Side-chain recognition between a helical minibinder and a phage head-tail connector protein

The target is a phage gp6-like head-tail connector protein, from a family that helps join the viral head to its tail. The binder is a helical protein of 73 residues. Every structure and outcome described here comes from computational prediction, not measurement.

Target sequence, possibly a single domain: MGEEDLVTILEETKRYLNIENEDTDFDLELTDAIENSLMTATQLTEDPALPQSASDDYPTTVLGRMLRQYVNYSVKLAFDPPATSFTIEAIKQLRSEIEWRLTIQRN

Starting binder: SEAAKKALRLLDEGQEAFLDFMDMVLEELEEVEEAPEEEMSKEEKDARLESVLQSAKRVLKLVRKYAAEIAAQ

Modelled complex:
């Protein structure tokens, strides 16, 4: 991630899902899911400075990394769920833990 | 609350490691799911997947217990 090679939230989510950037077939659907997840994270943290658009970048902080994983897990469950109930449950548990941590950060 | 904020600050030094742990758990699960059946039978996969899931749940439970103990101080 250099100064000339910014990675948007949409691009990072596509990387996580193994979707090539040139494959734009799901971009609108992914954008909607991403922005819903970002809105939820904003509500949990009560932090209006968090990114709101799939065209934004994640902050380079620990909070930004936490947000990246939250969005990736949320979109994975919605659009490309794992093959087994074990992995689906794992993602749900890990996402729930992130939600708890996001809530703790408010105020 | 202020107690919850204090607990989060005391957990902060381990925060990145815990985020690594989450990714590592999911990577392990996906590797098992993707293994060819010639290398790992369905029953072997299910046992491994359940073992990893239960280990991850135990870690999550311990982290929550530690945070609760800090908040109670």
């Amino acid at each position: 991630m250099g100064e000339e090679d910014l990675v948007t939230i949409l691009e990072e989510t596509k990387r996580y899902l193994n979707i090539e950037n040139e494959d734009t077939d799901f971009d609108l659907e992914l954008t909607d899911a991403i922005e819903n997840s970002l809105m939820t994270a904003t509500q949990l943290t009560e932090d209006p400075a968090l990114p709101q658009s799939a065209s934004d970048d994640y902050p380079t902080t620990v909070l930004g990394r936490m947000l990246r994983q939250y969005v990736n897990y949320s979109v994975k469950l919605a659009f490309d769920p794992p093959a087994t109930s074990f992995t689906i449950e794992a993602i749900k548990q890990l996402r729930s833990e992130i939600e708890w941590r996001l809530t703790i950060q408010r105020n | 609350s202020e107690a919850a904020k204090k607990a989060l600050r005391l957990l902060d030094e381990g925060q990145e490691a815990f985020l690594d742990f989450m990714d590592m758990v999911l990577e392990e699960l996906e590797e098992v799911e993707e293994a060819p059946e010639e290398e790992m039978s369905k029953e072997e996969k299910d046992a491994r997947l359940e073992s990893v899931l239960q280990s991850a749940k135990r870690v999550l439970k311990l982290v929550r217990k530690y945070a609760a103990e800090i908040a109670a101080q």

The site is almost entirely helical. The target's V62, R65, M66, Q69 and Y73 face binder helix 1. A second stretch, from loop residue T84 through F86, L94 and E97 to Q105, mixes nonpolar and charged groups and meets both binder helices. Each mutant is built on the best design so far, called the reference, and is compared with it.

1. For the D23→Q mutant, predicted affinity declines sharply. Binder D23, on helix 1, forms a salt bridge with target R65 and hydrogen bonds to target Q69 and Y73. Glutamine, longer and uncharged, only grazes these residues. An acid probably suits this spot because it can pair with arginine while accepting hydrogen bonds.

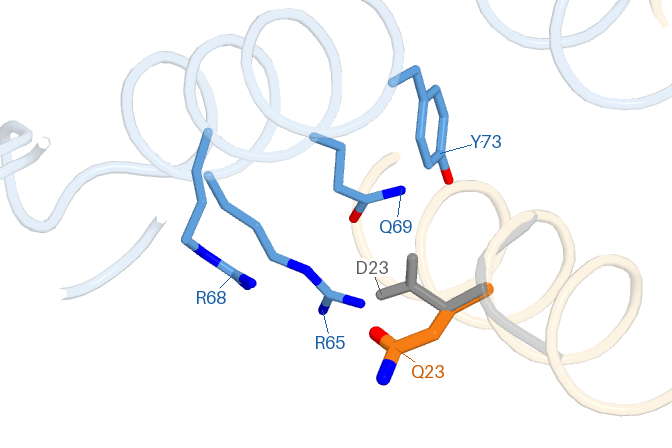
Binder change D23→Q beside target R65, R68, Q69 and Y73, with the old side chain gray, the new one orange and target residues blue. Each close-up shows one of several predicted models, with close polar atoms joined by dashes; the discussion ignores those that don't recur across predictions.

2. The mutant combining L29→M, E50→W and L60→N is predicted to bind worse than the reference. On helix 1, methionine extends position 29's contact from target T87 to F86 and A90. On helix 2, tryptophan rests on target F86 as the glutamate did, while asparagine largely gives up L60's packing against target Q93, L94 and E97. That loss is a plausible cause, but the changes cannot be separated.

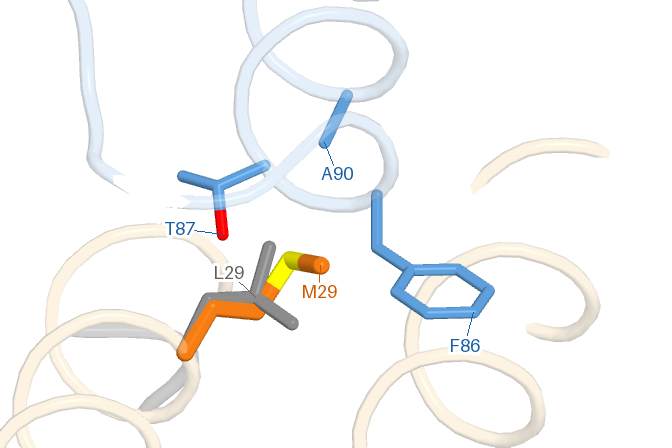
Binder change L29→M with target F86, T87 and A90.

3. Swapped into the reference, D20→E greatly impairs modelled binding. The aspartate on helix 1 pairs with target R65, whereas glutamate finds no lasting partner. Binder E16 takes up the arginine, but hydrogen bonds from binder Q15, L19 and D23 to target R101, Q69 and Y73, respectively, disappear. The charge is unchanged, so one extra methylene appears enough to upset the geometry.

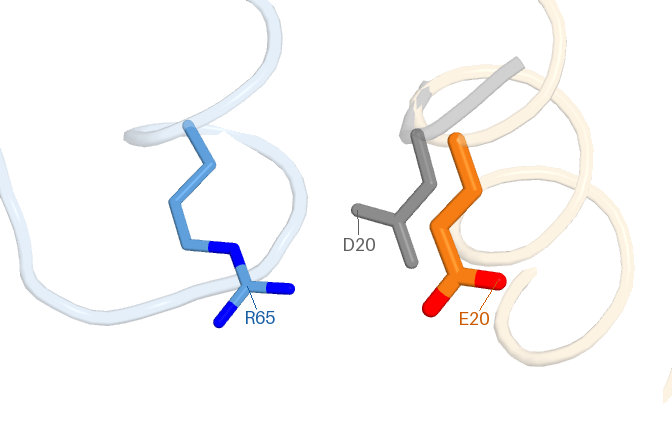
Binder change D20→E with target R65.

4. With L8→Y, predicted affinity holds steady. The leucine, early in helix 1, lies against target I104. Tyrosine keeps that contact, reaches target R101, and both touches and hydrogen-bonds to target W100. These additions at the rim bring no evident gain, and leucine stays.

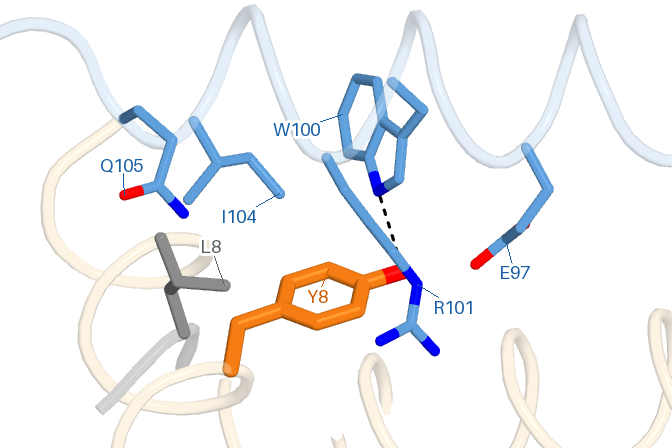
Binder change L8→Y with target E97, W100, R101, I104 and Q105.

5. The K57→Q mutant is judged a weaker binder than the reference in the prediction. The lysine on helix 2 bridges to target E89 and lies along target Q93. Glutamine still lies there and hydrogen-bonds to Q93, but the ion pair is gone. In this reference, a neutral hydrogen bond seems a poor exchange for it.

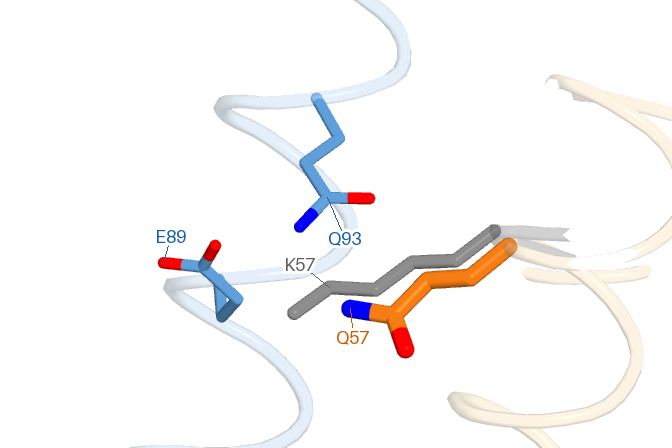
Binder change K57→Q with target E89 and Q93.

6. Introduced together, D20→E, D46→Y and E50→Y severely impair predicted binding. The tyrosines on helix 2 contact target F86, as the acids did. Binder E20 again loses target R65, and the binder's hydrogen bonds from L19 to target Q69 and from D23 to target Y73 vanish. D20→E alone is very costly, so the result shows only that the aromatic rings do not rescue it.

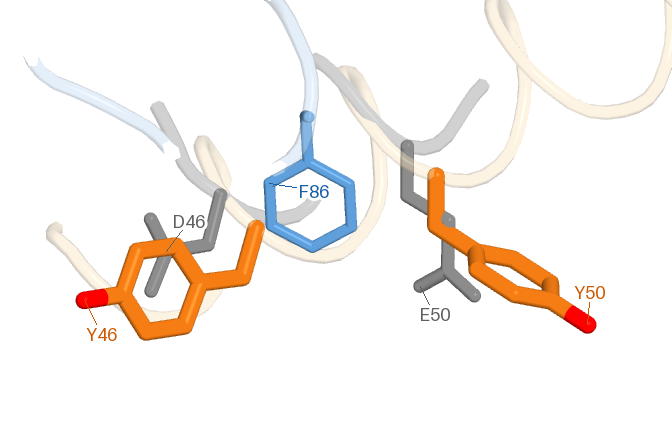
Binder changes E50→Y and D46→Y with target F86.

7. For K5→Q, computed affinity is essentially unchanged. Near the start of helix 1, the lysine only brushes target I104, R106 and N107, and glutamine makes no persistent contact. The position appears peripheral, and the reference is kept.

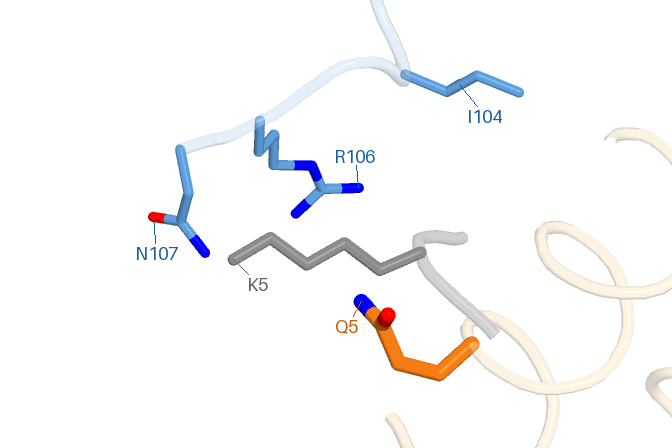
Binder change K5→Q with target I104, R106 and N107.

8. The mutant carrying L8→I, L19→M and E50→M is predicted to bind far worse than the reference. No reliable bound arrangement emerges, so the new contacts cannot be described. In the reference, binder L8 meets target I104, binder E50 meets target F86, and binder L19 nestles among target R65, M66 and Q69. That closely surrounded leucine is a reasonable suspect, though no change is isolated.

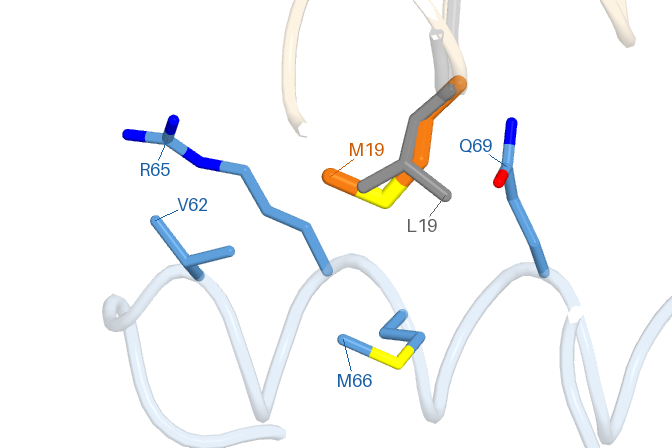
Binder change L19→M with target V62, R65, M66 and Q69.

9. Placed in the reference, A4→W, L53→V and V63→D strongly weaken modelled binding. Tryptophan on helix 1 gains no hold where alanine skimmed target I104. On helix 2, the shorter valine loses L53's contacts with target F86, E89 and A90. Binder D63 pairs with target R101 but sits near the like charge of target E97, and binder Q15 loses its bond to R101. Lost packing and repulsion may both contribute.

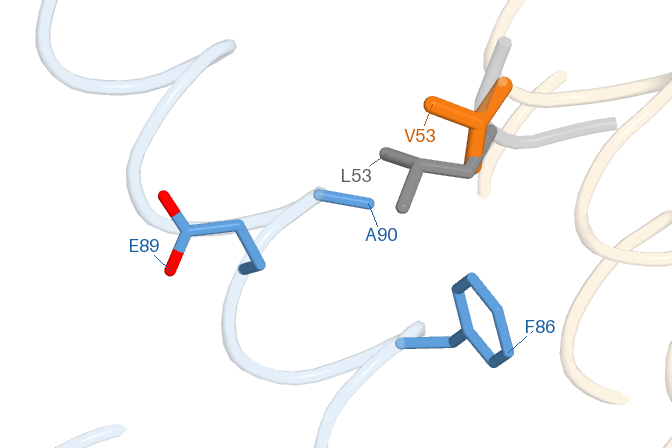
Binder change L53→V with target F86, E89 and A90.

10. For the F18→L mutant, predicted affinity improves. Phenylalanine on helix 1 lies against target E97 and R101, while leucine touches only R101. The hydrogen bond from binder Q15 to target R101 and the salt bridge from binder K57 to target E89 also lapse. The contacts do not explain the gain, although a smaller side chain may fit more easily here. This mutant becomes the reference.

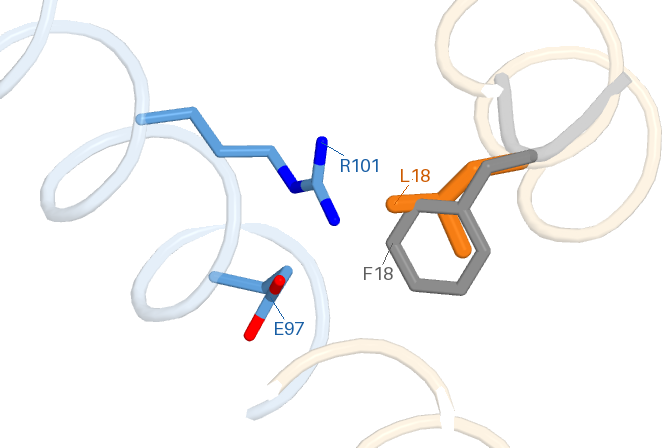
Binder change F18→L with target E97 and R101.

11. The M22→A mutant is computed to bind about as well as the reference. Methionine on helix 1 spans target Y73, L94, E97 and I98, of which alanine keeps Y73 and L94. Neighbors seem to compensate: binder L18 reaches target E97, binder V25 reaches target L94, and binder Q15 regains its bond to target R101. The change is not adopted at this step.

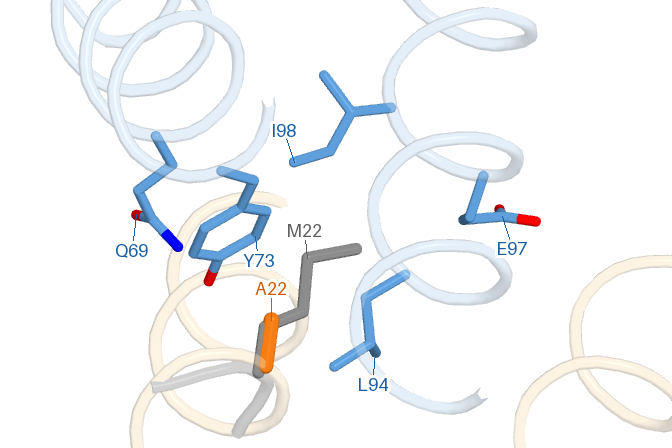
Binder change M22→A with target Q69, Y73, L94, E97 and I98.

12. Swapped into the reference, K57→I does not appreciably alter predicted binding. Isoleucine lies against target Q93 just as lysine does, and binder L18 picks up target E97. This reference already lacks the bridge to target E89, which may be why removing the charge costs less than in mutant 5. Lysine stays.

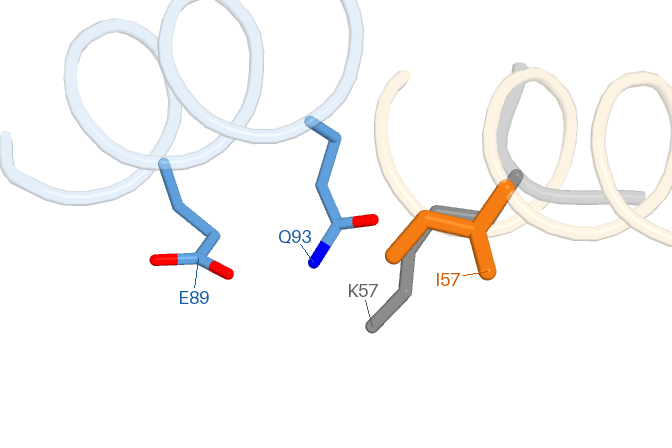
Binder change K57→I with target E89 and Q93.

13. With Q15→T, L19→V and E30→V, all on helix 1, expected affinity falls steeply. Threonine firms up glutamine's faint contacts, meeting target V62 and M66 and hydrogen-bonding to target R101. Position 30 loses only a glancing contact with target K76. Valine at 19, however, retains just target Q69, surrendering R65, M66, I98 and the backbone hydrogen bond to Q69. Shortening this leucine is the likeliest cause, though it is not tested alone.

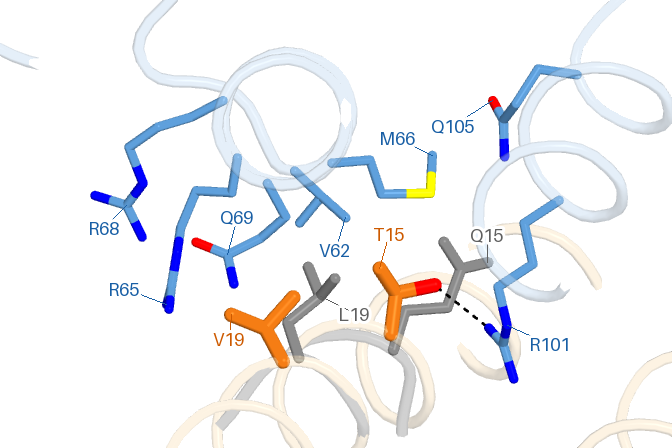
Binder changes L19→V and Q15→T with target V62, R65, M66, Q69 and R101.

14. The mutant combining Q15→N, M22→A and A47→E is predicted to bind better than the reference. Asparagine settles against target M66 and hydrogen-bonds to target R101, both of which glutamine only grazed. Binder A22 keeps just target L94, and position 47 on helix 2 has no steady contact before or after. The binder's V63 backbone now bonds to target R101 and its A68 meets target W100, while its L19 and D23 lose their hydrogen bonds to the target. M22→A alone is neutral, so the gain seems to need another change or the combination. All three are carried into the new reference.

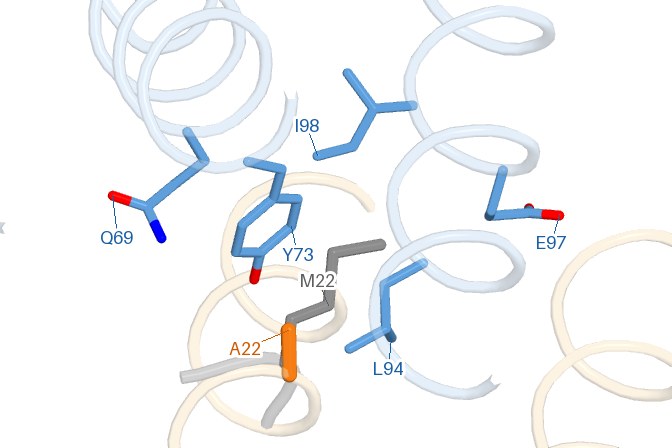
Binder change M22→A with target Q69, Y73, L94, E97 and I98.

15. In this background, D23→E leaves modelled binding about the same. The aspartate now only brushes target Q69, whereas glutamate lies against it and forms salt bridges with target R65 and R68. Unlike glutamine in mutant 1, it preserves the charge, which may explain the tolerance, though the references differ. The added contacts yield no clear benefit, and aspartate stays.

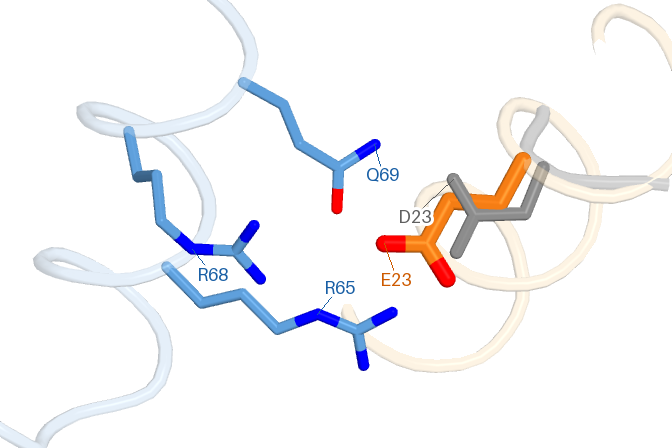
Binder change D23→E with target R65, R68 and Q69.

16. For the binder change E69→A, predicted affinity holds steady. Neither side chain, late in helix 2, makes lasting contact with the target, consistent with a position outside the interface. The reference stands.

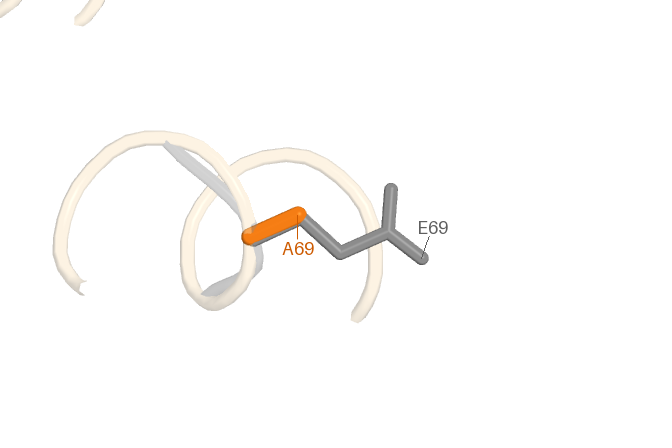
Binder change E69→A, with no target residue near enough to draw.

17. The mutant with L26→M, D46→E and L49→F is judged worse than the reference in predicted binding. Methionine on helix 1 keeps target I91 and L94 but loses Y73. On helix 2, glutamate slips away from target F86, while phenylalanine keeps leucine's contacts with target T84 and F86. Binder E33 loses its hydrogen bonds to target T84 and T87. This end of the interface appears disturbed, but no single change can be blamed.

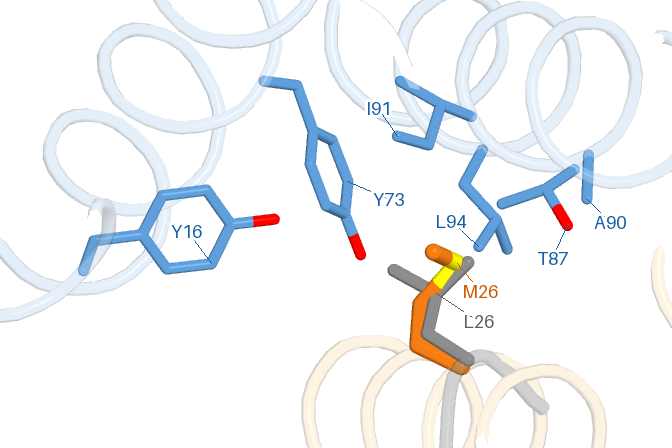
Binder change L26→M with target Y73, T87, A90, I91 and L94.

18. Swapped into the reference, L60→R greatly impairs computed binding. Arginine gains a hydrogen bond to target Q93 and a salt bridge to target E97, but abandons leucine's contact with target L94. Farther along helix 2, binder D46 and L49 detach from target F86 and T84, respectively. As with asparagine in mutant 2, a polar group seems unable to replace nonpolar packing here.

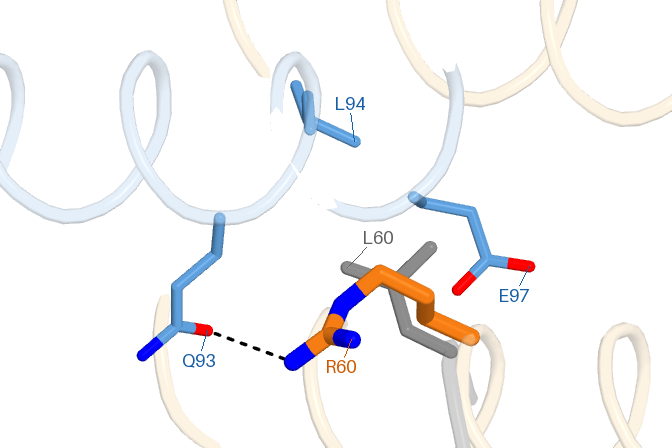
Binder change L60→R with target Q93, L94 and E97.

19. For the mutant with D46→V, L49→F and R64→E, predicted affinity declines sharply. The binder adopts a different pose, in which none of these helix 2 positions holds the target. Their contacts with target T84, F86 and W100 are lost, along with the salt bridge from binder R64 to target E97. Putting an acid opposite E97 plausibly causes repulsion, though the other changes may share responsibility.

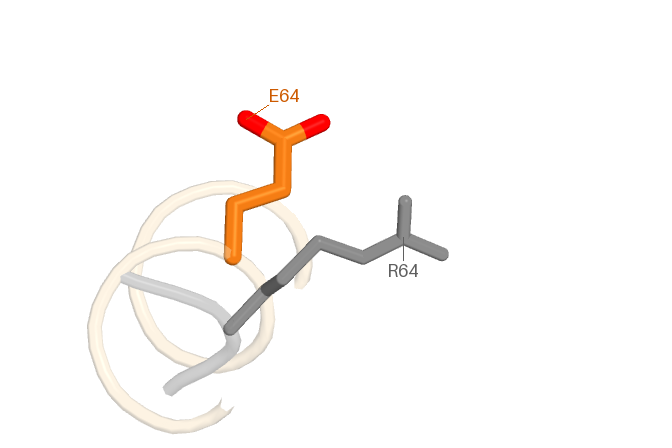
Binder change R64→E, with the old binder laid onto the new pose and no target residue near enough to draw.

The best design overall is mutant 14, which carries Q15→N, F18→L, M22→A and A47→E. It is predicted to bind far better than the starting design, and its interface is modelled with confidence.

Final binder: SEAAKKALRLLDEGNEALLDFADMVLEELEEVEEAPEEEMSKEEKDERLESVLQSAKRVLKLVRKYAAEIAAQ

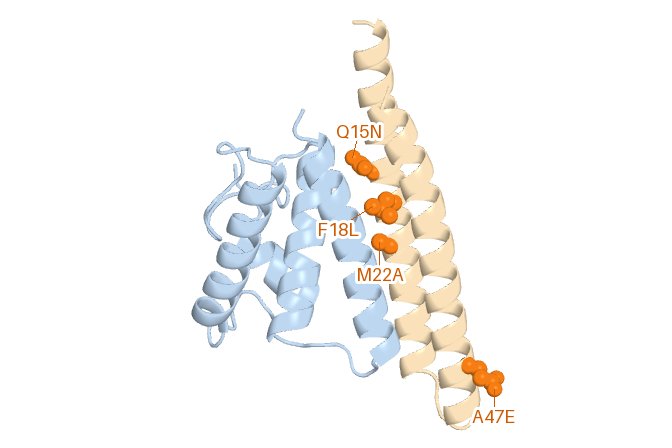
The whole final complex, with the target pale blue, the binder pale orange and side chains that differ from the start as orange spheres.

Against this target, the predictions favor a row of leucines with well-placed polar partners around it. Binder L60 covers target L94, and L18 is preferred to phenylalanine beside target R101. Binder L19 against target M66 and I98, L26 against Y73 and I91, and L49 and L53 against F86 also appear worth keeping, though they are changed only in combinations. Alanine suffices at binder position 22.

Among polar groups, the predictions favor aspartate at binder position 20 for target R65 and an acid at position 23. The best design also places binder N15 at target R101, E33 at target T84 and T87, and R64 at target E97. Binder positions 5 and 69 tolerate the changes tried, and lysine at 57 seems to matter only where it pairs with target E89.

The predictions disfavor lengthening binder D20, neutralizing D23 and making position 60 polar. With less certainty, they also disfavor shortening binder L19 or L53 and placing acids near target E97. Extra contacts alone, as with tyrosine at binder position 8 or glutamate at 23, do not raise predicted affinity.